Mutating a nanobody against the La domain of LHP1

The target is the HTH La-type RNA-binding domain of LHP1 from Cryptococcus neoformans var. grubii serotype A.

Target sequence: VPNLDPLRFYVLGQVEYYFSMQNLAMDFFLRQQMDSEGWIDIAMIASFNRIKSLTPETSIVRECMILSNYLEVREDKVRLSGAESHRWVLP

Starting nanobody, numbered sequentially along the chain: QLQLVESGGGLVQAGGSMRLSCAASGSISGSIMGWHRQAPGKQRELVAAITSGATLYDDSVKGRFTISRDNTKNTVYLQMNSLKVEDTAVYYCARLSLDYSNGEDYWGQGTQVTVSS

All structures and binding effects here are computed, not measured, and may be mistaken.

Q: The first trial makes the mutation S29T in the binder's CDR1. How does it compare with the start?

A: It scores about the same, so the starting design remains the current lead. Serine hydrogen-bonds to target Q22, whereas threonine only rests against it. New backbone hydrogen bonds from CDR3 to target Y18 and R50 may offset the loss.

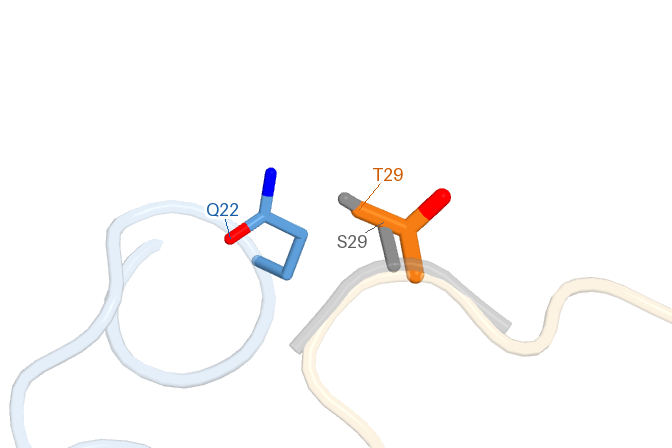
S29T beside target Q22, with the old side chain gray, the new one orange and the target blue. In every panel, a dashed line is a polar contact in that particular model; the description keeps to bonds found in a majority of the models.

Q: What does L98V do in CDR3?

A: It is expected to enhance affinity and becomes the current lead. Like leucine, the shorter valine touches target Y17 and hydrogen-bonds through its backbone to target Q14. Binder S29 loses its bond to target Q22, so the contacts do not explain the gain.

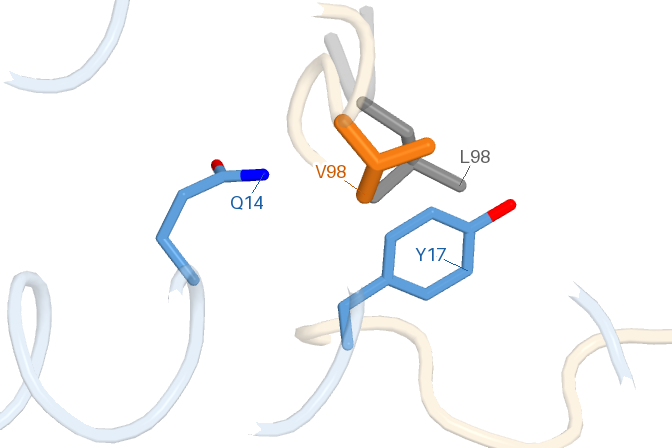
L98V with target Q14 and Y17.

Q: What happens with L56A in CDR2 and S97Y in CDR3?

A: The pair scores far below the current lead and is dropped. Binder L56 lies against P6, F9 and Y10 on a target helix, and the backbone of binder S97 bonds to target R50. The mutant cannot be placed reliably. Alanine may leave that hydrophobic patch uncovered, but this trial cannot separate the mutations.

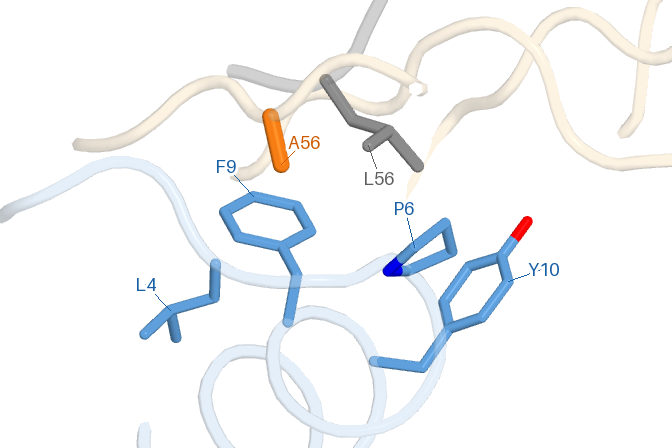
L56A with target L4, P6, F9 and Y10.

Q: How does I50E fare in CDR2?

A: It underperforms heavily in silico, so I50 stays. Either side chain only grazes target F9. Elsewhere, binder S52 loses its hydrogen bond to target E16 and binder Y100 stops resting on target D27, although other contacts form. A charge in place of a hydrophobic side chain may unsettle CDR2.

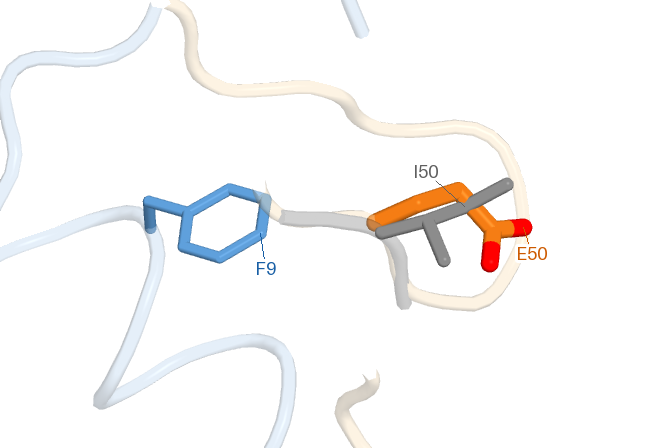
I50E near target F9.

Q: Back in CDR1, what is the effect of S29N?

A: It is expected to reduce affinity and is not kept. In the current lead, serine merely brushes target Y17 and Q22. Asparagine gains a backbone hydrogen bond to Q22, but binder S52, S97 and Y100 lose bonds to target E16, R50 and N49, respectively. Those losses may outweigh the local gain.

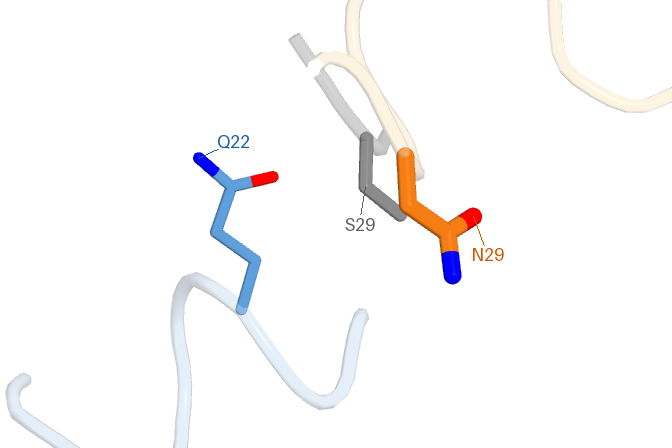
S29N beside target Q22.

Q: What does L56V do alone?

A: It scores far below the current lead, which stands. Leucine's fit against target P6, F9 and Y10 gives way to an uncertain binding mode. Valine is also hydrophobic, so side-chain reach and shape probably matter here.

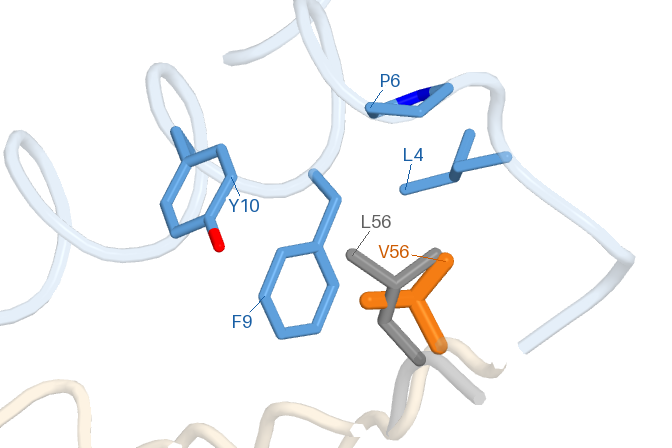
L56V with target L4, P6, F9 and Y10.

Q: What follows from combining V98L and Y100G in CDR3?

A: The combination underperforms in silico and is set aside. Binder Y100 nestles among target Y18, D27, F29 and F48, bonding to D27 and, backbone to backbone, to N49 and R50. Glycine, with no side chain, makes only glancing contact. Binder L98 keeps the bond to target Q14 but loses target Y17. Removing the ring probably hurts, though undoing L98V may contribute too.

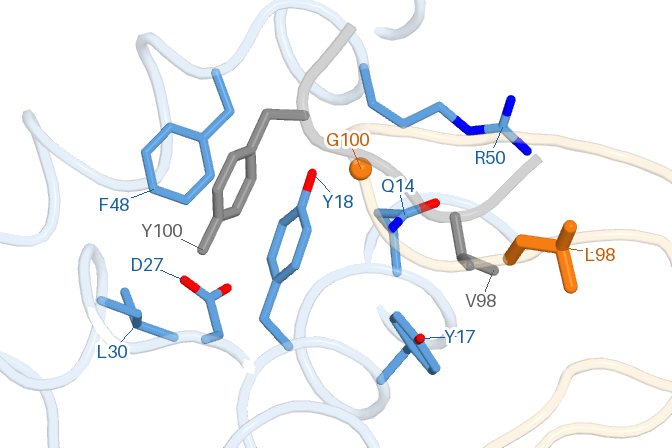
Y100G and V98L with target Q14, Y17, Y18, D27, F48 and R50.

Q: How does the binder respond to N102F in CDR3?

A: It is expected to reduce affinity sharply, so N102 stays. Asparagine hydrogen-bonds to target S53, and with phenylalanine no dependable pose emerges. The large nonpolar ring may not fit this site.

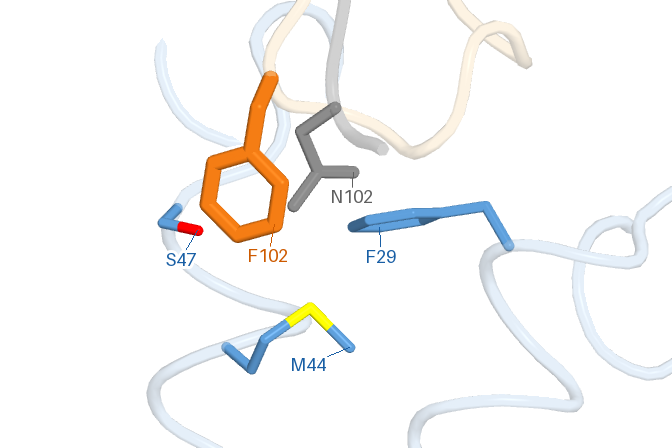
N102F near target F29, M44 and S47, with the old binder laid onto the new pose.

Q: What about L56V together with S97L?

A: This trial scores far below the current lead and is discarded. The pose is too uncertain to tell whether contacts with target P6, F9, Y10 and R50 survive. L56V alone already causes a large drop, so little can be inferred about S97L.

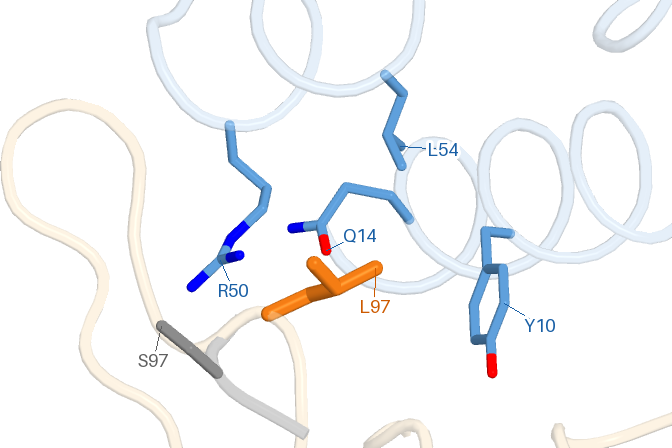
S97L with target Y10, Q14, R50 and L54.

Q: Where does N102S land?

A: It scores about level, leaving the current lead unchanged. Serine gives up the bond to target S53 and has no lasting contact. Binder V98 loses its backbone bond to target Q14, while binder S101 gains one to target N49. The S53 bond looks dispensable, suggesting that N102F suffers from its bulk or nonpolar character.

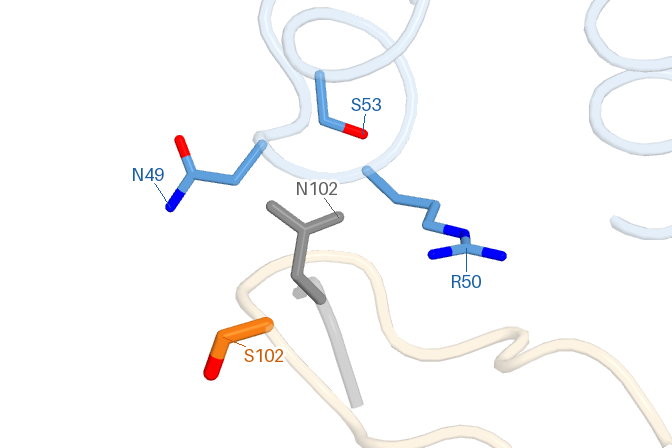
N102S with target N49, R50 and S53.

Q: How do I32Y in CDR1 and A49W in CDR2 fare together?

A: They underperform by a wide margin in silico, and neither is kept. Binder I32 sits against target Y10 and G13, and binder A49 against target F9. The mutant has no trustworthy pose. Large rings may crowd this helix face, though either mutation could be responsible.

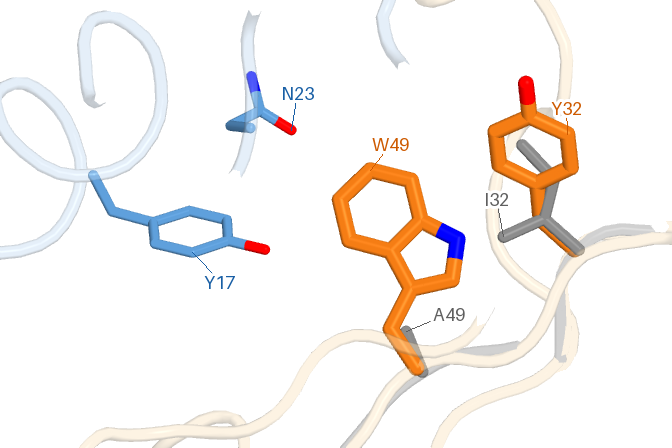
A49W and I32Y near target Y17 and N23, with the old binder laid onto the new pose.

Q: What does G30F do in CDR1?

A: It scores slightly above the current lead and replaces it. Glycine hardly reaches target Y17, whereas phenylalanine settles against target E16, F19, S20, Y70 and L80, a partly aromatic and hydrophobic site that plausibly suits a ring. The pose shifts: binder T51 trades target G13 for L12, and binder A54 and L96 leave target F9 and Y10. These exchanges may explain why the gain is small.

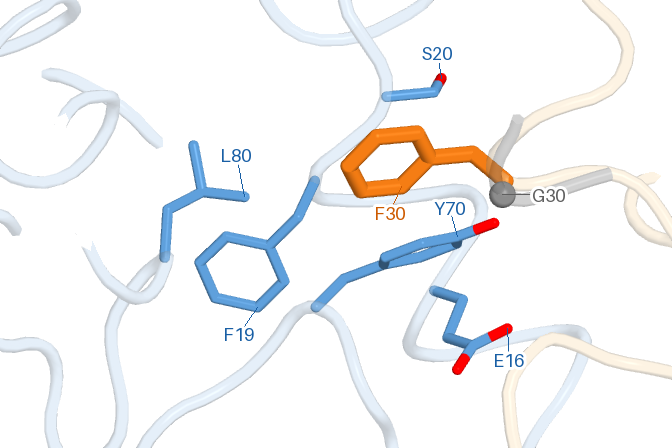
G30F with target E16, F19, S20, Y70 and L80, with the old binder laid onto the new pose.

Q: With binder F30 in place, what is the effect of V98L?

A: It is expected to leave affinity about unchanged, so V98 stays. Valine now rests on target Q14 and Y17. Leucine keeps both, adding target G13 and a backbone bond to Q14, yet these contacts bring no clear gain. Valine's earlier advantage may depend on the pose.

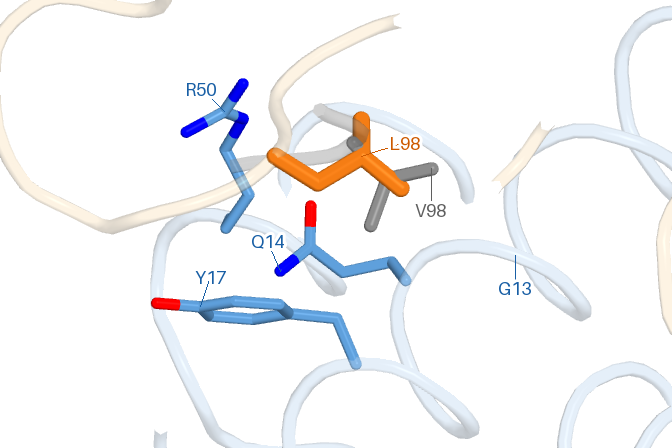
V98L with target G13, Q14, Y17 and R50.

Q: What comes of pairing A49I and A54F in CDR2?

A: The pair is expected to reduce affinity greatly and is dropped. Binder A49 touches target F9 and binder A54 touches target L4, but the mutant's placement is unresolved. One or both sites may lack room for a larger side chain.

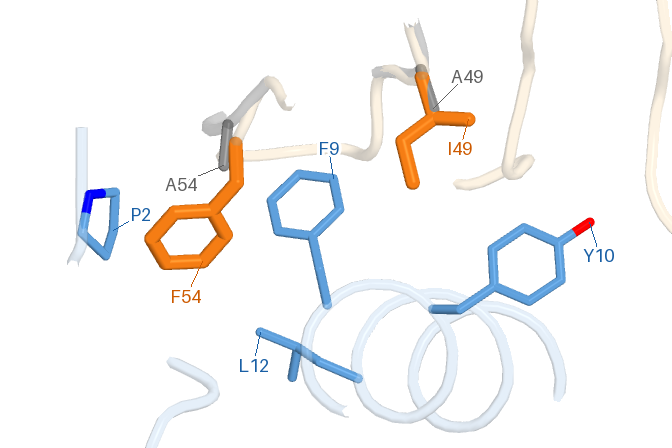
A54F and A49I with target P2, F9, Y10 and L12, with the old binder laid onto the new pose.

Q: How does F30G combined with T51I compare?

A: It scores far below the current lead, which stands. Glycine replaces the ring's packing with a backbone bond to target Y70. Isoleucine keeps threonine's contacts with target F9 and L12 and adds G13, while binder S52 loses bonds to target E16 and N69. Since adding the ring helps only slightly, T51I may share the blame.

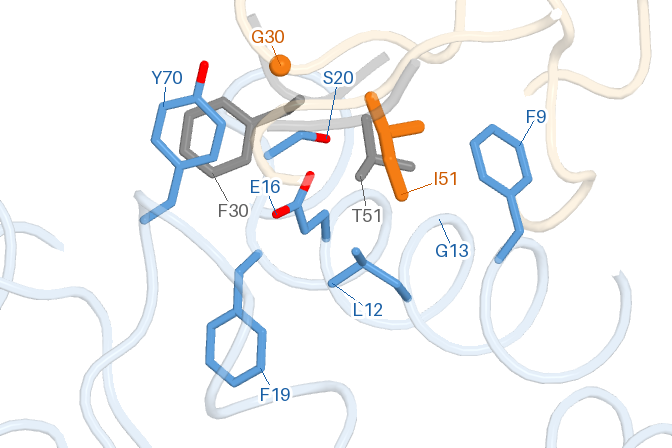
F30G and T51I with target F9, L12, G13, E16, F19, S20 and Y70.

Q: What happens with T51V in CDR2 and G103Y in CDR3?

A: The pair outperforms the current lead in silico, and both are carried forward. Valine touches target F9 and L12 just as threonine does, and neither residue at binder position 103 makes lasting contact. Swapping a hydroxyl for a methyl may suit those nonpolar neighbours, but the unchanged contacts cannot show which mutation helps.

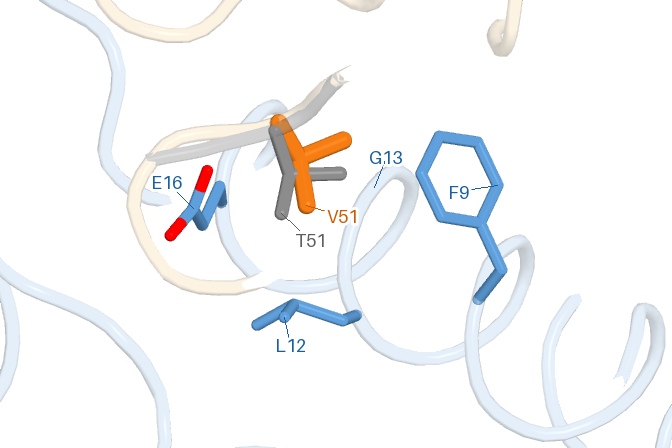
T51V with target F9, L12, G13 and E16.

Q: What does L56N do?

A: It scores below the current lead, so L56 stays. Asparagine retains target F9 and bonds to the backbone of target L4, but gives up P6 and Y10. The polar bond apparently does not repay the lost hydrophobic packing.

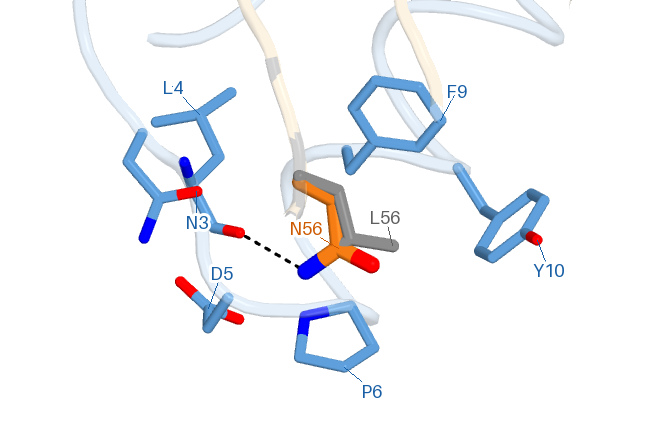
L56N with target L4, P6, F9 and Y10.

The best design overall carries G30F, T51V, L98V and G103Y. It scores far above the start, and its interface is predicted with confidence.

Final sequence: QLQLVESGGGLVQAGGSMRLSCAASGSISFSIMGWHRQAPGKQRELVAAIVSGATLYDDSVKGRFTISRDNTKNTVYLQMNSLKVEDTAVYYCARLSVDYSNYEDYWGQGTQVTVSS

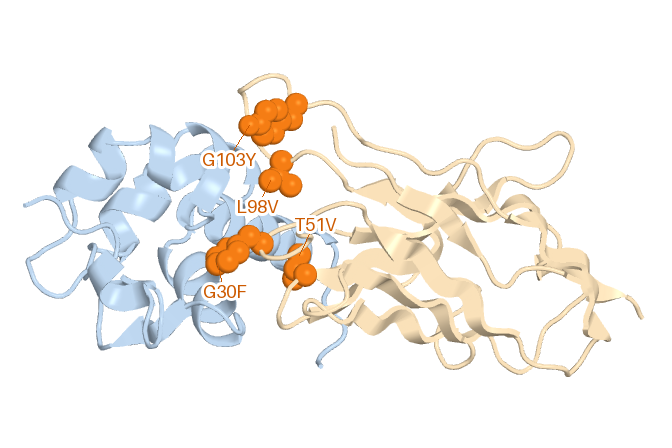
The final complex, with the target pale blue, the binder pale orange and side chains that differ from the start as orange spheres.

The predictions favor a binder that covers the target's helical surface around F9 and Y10 with closely fitted hydrophobic side chains. That means leucine at binder position 56, where both valine and asparagine fall short, supported by I32, A49 and V51. Phenylalanine at 30 adds a slight benefit beside target F19, Y70 and L80, and valine or leucine serves at 98 against target Q14 and Y17. Modelled hydrogen bonds surround this core: binder S52 to target E16 and N69, binder T55 to target P2 and L4, binder N71 to target Y70, and binder D99 to target Y17. Binder Y100, prominent early, is not among the final design's main contacts.

The predictions disfavor glutamate at binder position 50, asparagine at 29 and phenylalanine at 102. Larger side chains at 32, 49, 51, 54 and 97 also look risky, though each is tested only alongside another mutation.